# Editing a minibinder against a Paenibacillus DUF4467 protein

The target is a DUF4467 domain-containing protein from an unclassified Paenibacillus.

Target sequence: MKFLFPVVFLVALTGCVRSDVQSFASNKMINWENRVYMVTDQQVKNTDKLLGTIKLKSDKEKDLNANYSSNFYSVGTAVYSIVGLDYKDSIAIQEDGDKYFKANSNK

Starting minibinder sequence: DDEDDADDAAEDATPAEEGETPAEHLVRLEAIINFYQKLLAFSQGNPKYREMRRHSRRMIRRLKRRYRRVAAELAA

Predicted starting complex, target first:
Amino acid sequence: MKFLFPVVFLVALTGCVRSDVQSFASNKMINWENRVYMVTDQQVKNTDKLLGTIKLKSDKEKDLNANYSSNFYSVGTAVYSIVGLDYKDSIAIQEDGDKYFKANSNK
Amino acid sequence: DDEDDADDAAEDATPAEEGETPAEHLVRLEAIINFYQKLLAFSQGNPKYREMRRHSRRMIRRLKRRYRRVAAELAA
Repeated sequence: MKFLFPVVFLVALTGCVRSDVQSFASNKMINWENRVYMVTDQQVKNTDKLLGTIKLKSDKEKDLNANYSSNFYSVGTAVYSIVGLDYKDSIAIQEDGDKYFKANSNK
Repeated sequence: DDEDDADDAAEDATPAEEGETPAEHLVRLEAIINFYQKLLAFSQGNPKYREMRRHSRRMIRRLKRRYRRVAAELAA
């Protein structure tokens, strides 16, 4: 049964919700070591070190700056560094087992 | 952008939580302001993030106003 996952949520975001606003609530964000990272659609395969896991999932204002938190990723989701990249610029977040997506911080 | 002074008078951004002292409230307000300052920096120069930038500026303005009021209450 682990092969039957609802593909709908990602496709629905791209196909059904065409808001003329890019609200911050529609962005997948990660707070990590005093930086905010925005998750992109770019997959990476060259992960390096396990940096840790998400400790808090929340979209509430009181938790916005909580370290190791995300508005989207569940507690326990793994975060990795990327070979050749500074973790202060980019990290990788693990989805669906073997999929890793690049997340970028501000410069 | 001259029109940024639209009515933001419904200004209860981040009220005190139960049991929170004014000093603790100021610390938390500063943390939330810091978060939005990071979003503002991230969104600069990119039209894709225009709404994020606008929201961040609005929230920073509201939160700084609240901070000033709480700080004045603490000083009294």

Every structure and binding outcome described here is computed, and none is measured.

## Helix 2 opposite target Glu61 and Asn65

Ala31Ser vs. the starting design, our initial reference: predicted binding is much stronger. Binder position 31 lies in helix 2, and its backbone hydrogen bonds to target Asn65 with either residue. Serine adds a hydroxyl but no new contact, while binder Phe35 and Lys38 stop touching target Val36, so the contacts do not explain the gain. This candidate becomes the reference, the design on which further edits are made.

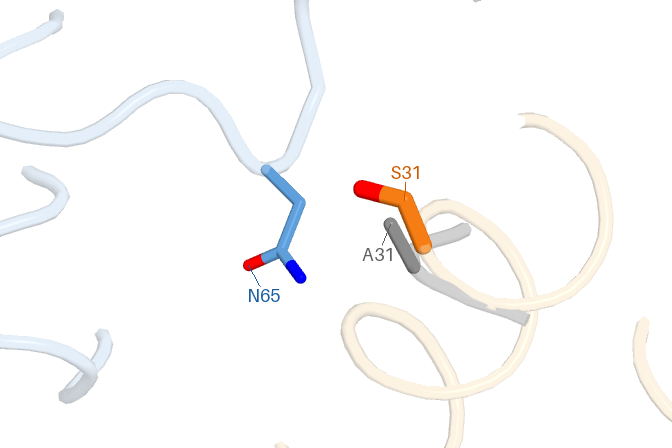
Ala31Ser beside target Asn65, with the old side chain in gray, the new one in orange and the target in blue. In every panel, a dashed line is a polar contact in that particular model; the text goes by what most predictions agree on, which may be fewer bonds.

In the Ile32Trp variant, predicted recognition of the target is far poorer. Binder Ile32 rests against target Glu61, whereas tryptophan lies against target Lys62 and Asn65. Binder Thr14 also loses its hold on Glu61, although binder Tyr36 gains a hydrogen bond to it. The bulky indole probably cannot fit where isoleucine sits, and the reference keeps Ile32.

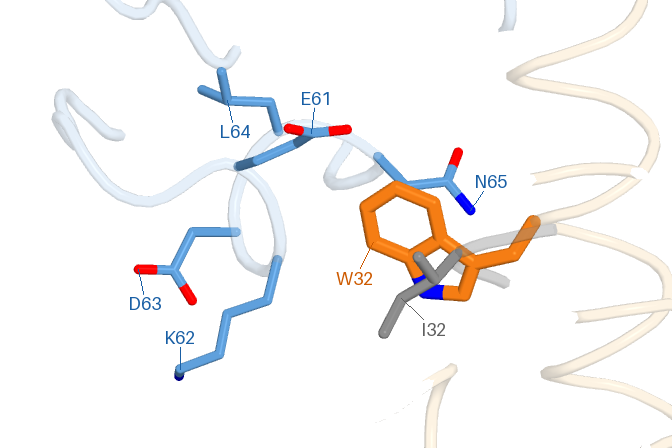
Ile32Trp with target residues Glu61 through Asn65.

Lys38Gln is predicted to weaken binding to the target. Farther along helix 2, binder Lys38 hydrogen bonds to target Asn34 and Asn65. Glutamine instead bonds to the backbone of target Asn34 and Val36 and leans on that valine. Binder Ser31 loses its bond to Asn65 too, and target Glu61 trades binder Thr14 for Tyr36 and His55. The shorter, neutral side chain may be unable to bridge the asparagines, and lysine stays.

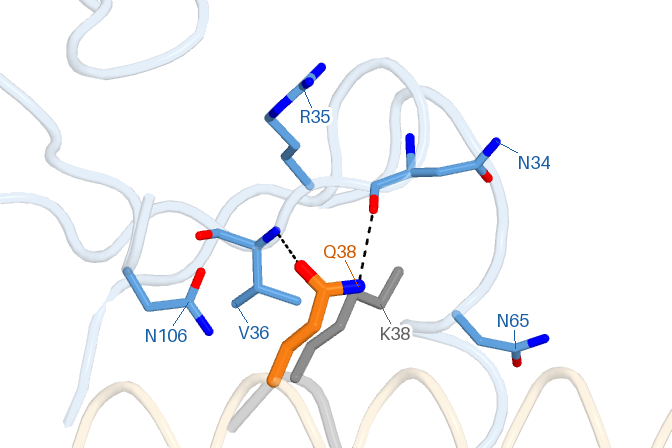
Lys38Gln with target Asn34, Arg35, Val36, Asn65 and Asn106.

## The hydrophobic center and outlying positions

With Arg28Thr + Ser31Thr + Phe35Met + Tyr49Arg, the modelled complex seems much more loosely bound. In the reference, binder Phe35 nestles against target Met29, Leu64 and Asn65, a helical turn from Ser31. Binder Arg28 only grazes target Lys62, as loop residue Tyr49 does target Asn27 and Met38. The candidate cannot be placed reliably on the target, so its contacts are unknown. Losing the flat aromatic ring is a plausible cost, but no edit can be singled out, and none is kept.

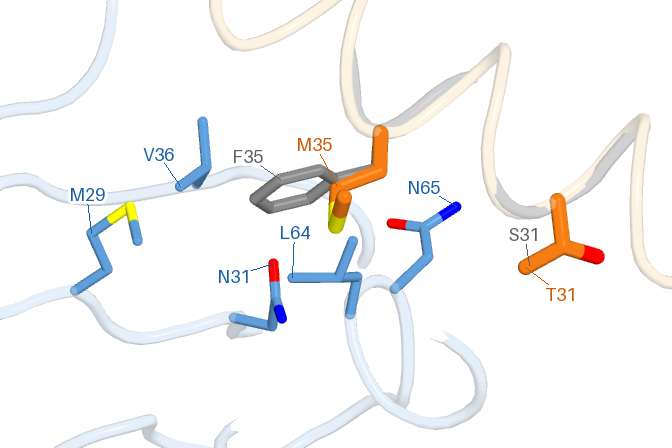
Phe35Met and Ser31Thr laid onto the reference pose, with target Met29, Asn31, Val36, Leu64 and Asn65.

Owing to Ile32Glu + Phe35His + Leu39Tyr + Tyr49Arg, the complex is predicted to weaken greatly. Again no dependable binding geometry emerges, leaving only the old contacts to reason from. Glutamate at binder position 32 would put a negative charge beside target Glu61, and histidine would bring a polar ring to target Met29 and Leu64. Tyrosine might crowd the spot where binder Leu39 meets target Phe24 and Val36. Any of these could contribute, and the set is discarded.

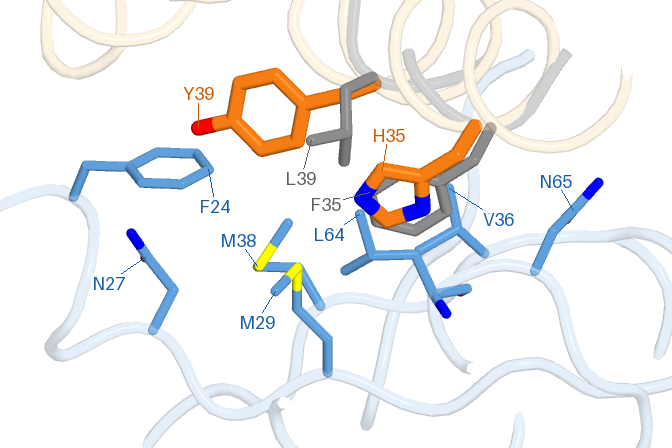
Phe35His and Leu39Tyr laid onto the reference pose, with target residues including Phe24, Met29, Val36 and Leu64.

Ala10Glu vs. the reference: about equivalent in predicted binding. Neither residue at this helix 1 position keeps a contact with the target, which probably explains why the added charge matters so little. The reference stays as it is.

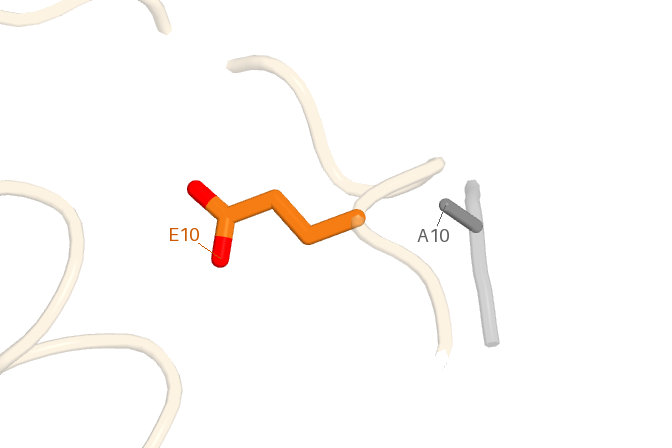
Ala10Glu, with no target residue close enough to draw.

In the Arg28Glu + Phe35His + Tyr36Ser + His55Met variant, computed recognition of the target is far poorer. Besides reversing a charge near target Lys62, the set replaces the ring of binder Phe35, that of Tyr36 on target Leu64, and that of helix 3 residue His55 on target Phe24. The candidate has no trustworthy placement and is dropped. Each candidate so far that replaces Phe35 shares this problem, which suggests that the ring matters, though other edits always accompany its loss.

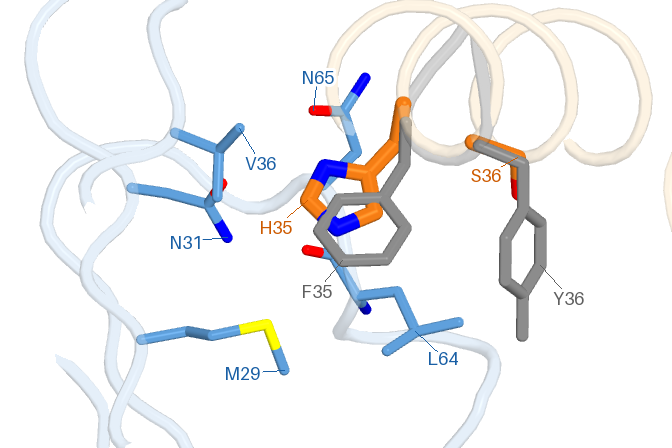
Phe35His and Tyr36Ser laid onto the reference pose, with target Met29, Asn31, Val36, Leu64 and Asn65.

Pro22Leu leaves predicted binding to the target essentially unchanged. Binder Pro22 sits at the start of helix 2, where proline is usually tolerated, and neither it nor leucine makes a lasting target contact. The edit is not adopted.

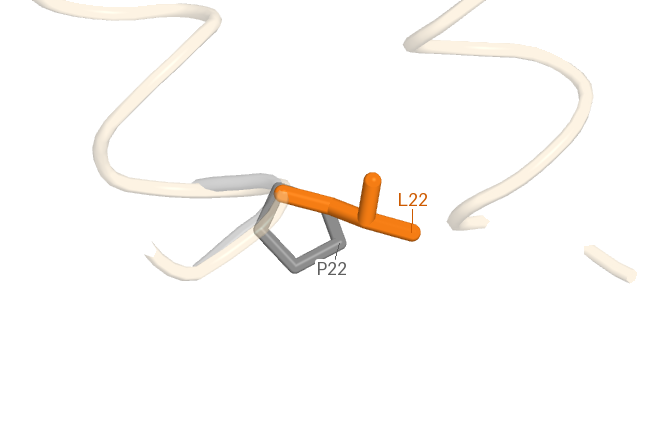
Pro22Leu, with no target residue near enough to show.

## Around target Glu61 and Lys62

With Thr14His, the modelled complex seems more tightly bound. Threonine in this binder loop touches target Glu61 and hydrogen bonds to it; histidine, also a good donor for a carboxylate, keeps just the bond. The wider change is in helix 2, where binder Arg28, Ser31 and Ile32 all settle against target Lys62. Meanwhile, binder Ser31 and Asn34 lose hydrogen bonds to target Asn65, and binder Tyr36 leaves target Leu64. The benefit may therefore come from how the neighboring helix is seated. This candidate, carrying His14 and Ser31, becomes the reference.

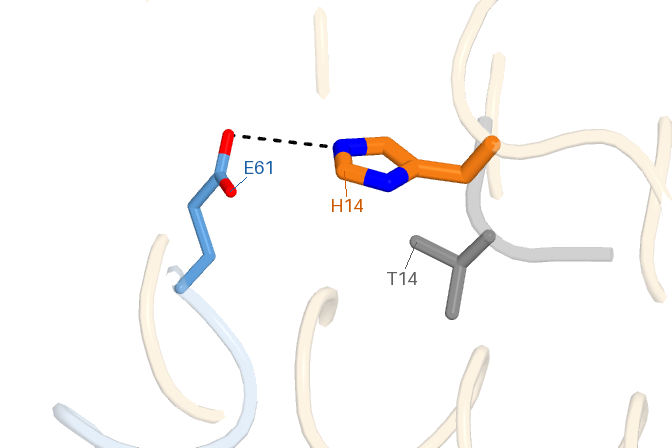
Thr14His beside target Glu61.

Owing to Arg28Gln + Ser31Asn + Ile32Arg + Tyr36Phe, the complex weakens sharply in the prediction. The binder shifts on the target. Its residues 28 and 31 let go of target Lys62, with the backbone of the latter bonding to target Asn65 instead. Binder Arg32 loses isoleucine's contact with target Glu61 but stays against Lys62, bringing like charges together. Binder Phe36 still touches Glu61, yet lacks the hydroxyl with which tyrosine bonds to it.

Even the unedited binder residues Phe35 and Lys38 lose hydrogen bonding to target Asn65. The cost cannot be divided among the edits, and all are rejected.

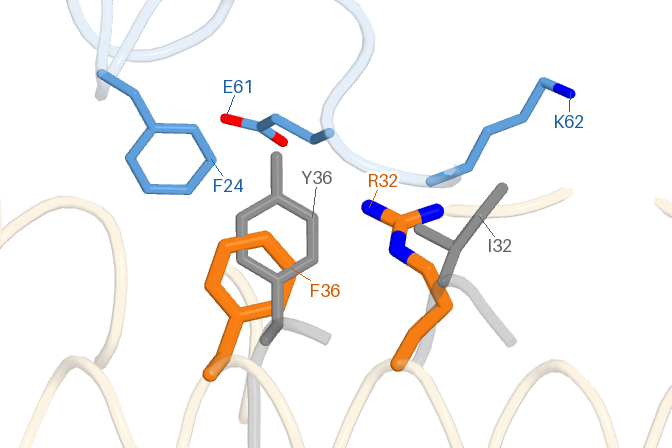
Ile32Arg and Tyr36Phe with target Phe24, Glu61 and Lys62.

## The rim and the flanks of helix 2

Ala10Glu + Ser31Ala + Ser43Ala + Lys48Glu vs. the reference: predicted binding is stronger. Alanine at binder position 31 lies against target Lys62 just as serine does. Ser43Ala removes a glancing contact with target Asn106, while positions 10 and 48, in helix 1 and a loop, have no stable target partner before or after. Binder Phe42 and Gln44 lose backbone hydrogen bonds to Asn106, and binder His55 parts from target Val21.

These contacts do not account for the gain. Alanine's preference for helices or the more negative surface might help, though Ala10Glu alone makes no clear difference in the earlier reference. Notice that Ser31, so favorable in the starting design, is dispensable in this company. All four edits pass into the new reference.

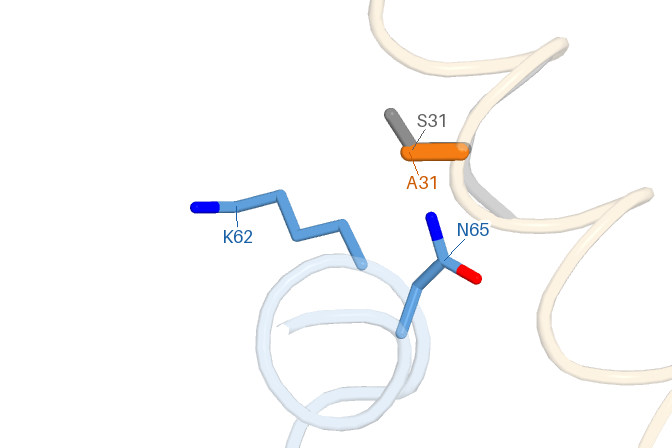
Ser31Ala with target Lys62 and Asn65.

In the Ala41Ser variant, predicted recognition of the target is intact, at about the reference level. This helix 2 residue hydrogen bonds to target Asn106 through its backbone, which either amino acid can supply. The hydroxyl adds no target contact, and Ala41 stays.

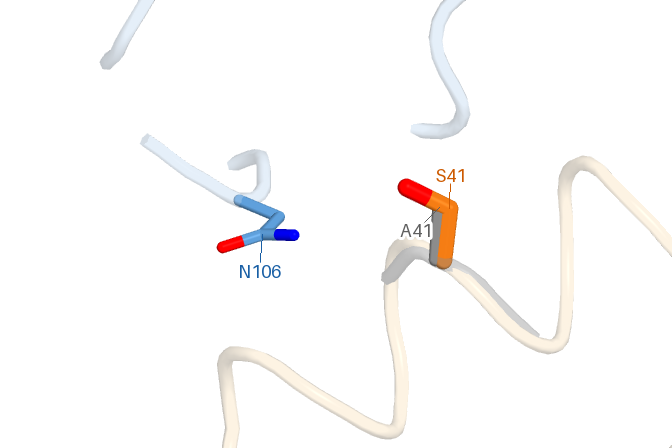
Ala41Ser beside target Asn106.

Lys38Met is expected to weaken binding to the target. In this reference, binder Lys38 lies along target Asn34 and hydrogen bonds to both the backbone and side chain of target Asn65. Methionine touches target Asn31, Asn34 and Asn65 without hydrogen bonding, and the backbone bond from binder Phe35 to Asn65 disappears. Together with Lys38Gln, this suggests that lysine's value lies in delivering a donor group to Asn65. Lysine is retained.

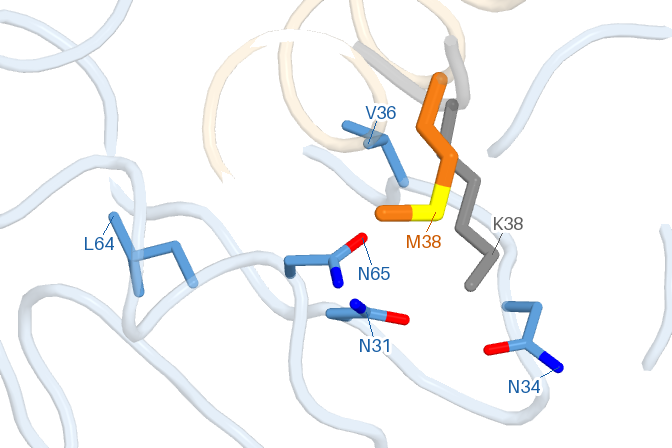
Lys38Met with target Asn31, Asn34, Val36, Leu64 and Asn65.

With Pro22Leu, now made on the updated reference, the modelled complex seems about as tightly bound. The start of helix 2 still does not engage the target with either side chain, and proline remains.

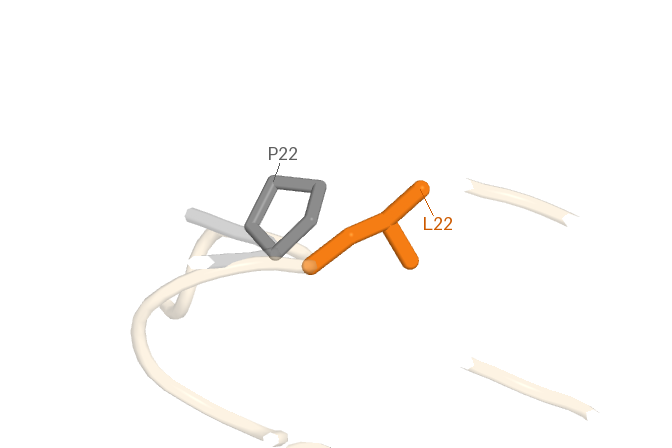
Pro22Leu on the updated reference, with no target residue within drawing distance.

After Tyr49Phe, the predicted complex holds together much as before. Both rings in this binder loop only brush target Asn27 and Met38, so the tyrosine hydroxyl appears to contribute little. The reference keeps Tyr49.

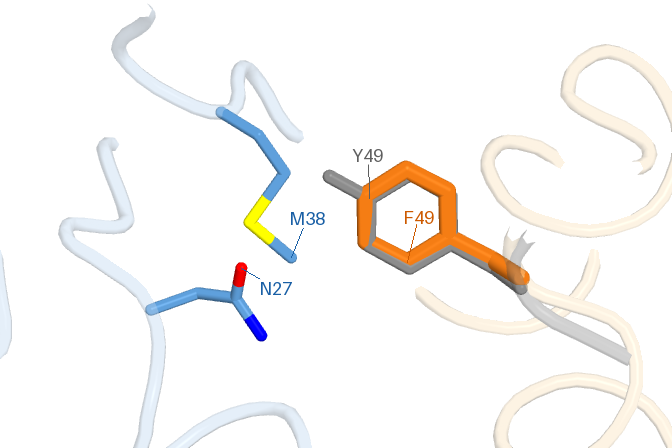
Tyr49Phe with target Asn27 and Met38.

Ala31Phe vs. the reference: predicted binding is weaker. Phenylalanine meets target Lys62 just as alanine does and finds no further partner, while binder Lys38 gains a hydrogen bond to target Asn34. The contacts offer no clear cause. Since the favored residues at this position are alanine and serine, the ring may simply be too large. The edit is not kept.

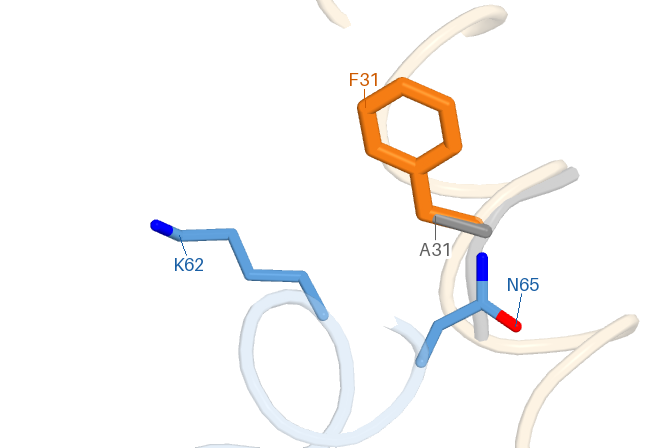
Ala31Phe with target Lys62 and Asn65.

## The whole interface

The best design overall is the starting minibinder with Ala10Glu + Thr14His + Ser43Ala + Lys48Glu, position 31 having returned to alanine. It is predicted to bind far better than the start, and its interface is modelled with confidence.

Final sequence: DDEDDADDAEEDAHPAEEGETPAEHLVRLEAIINFYQKLLAFAQGNPEYREMRRHSRRMIRRLKRRYRRVAAELAA

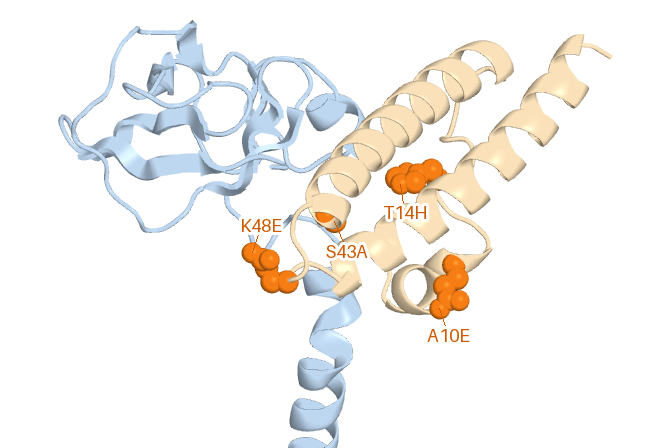
The final complex, with the target in pale blue, the binder in pale orange and side chains that differ from the start as orange spheres.

The predictions favor a binder that presents a hydrophobic helix face to this target. At its center, binder Phe35 lays an aromatic ring among target Phe24, Met29, Glu61, Leu64 and Asn65. Binder Leu39 covers target Phe24, binder Phe42 meets target Val36, Met38 and Ser105, and binder Met52 reaches Met38 from helix 3. None of these is edited alone, so the case for large nonpolar side chains there rests mainly on their contacts.

Around that center, the favored binder has histidine at 14 and tyrosine at 36 to hydrogen bond with target Glu61, and lysine at 38 to bond with target Asn65. Against target Lys62 it places Arg28, a small residue at 31 and a medium-sized aliphatic residue at 32. Binder positions 10, 22, 41 and 49 tolerate the single edits tried.

The predictions argue against bulky rings at 31 or 32, and against exchanging Lys38 for glutamine or methionine. With less certainty about the individual causes, they also disfavor combinations that replace Phe35, put a charge at 32 or remove the phenol of Tyr36.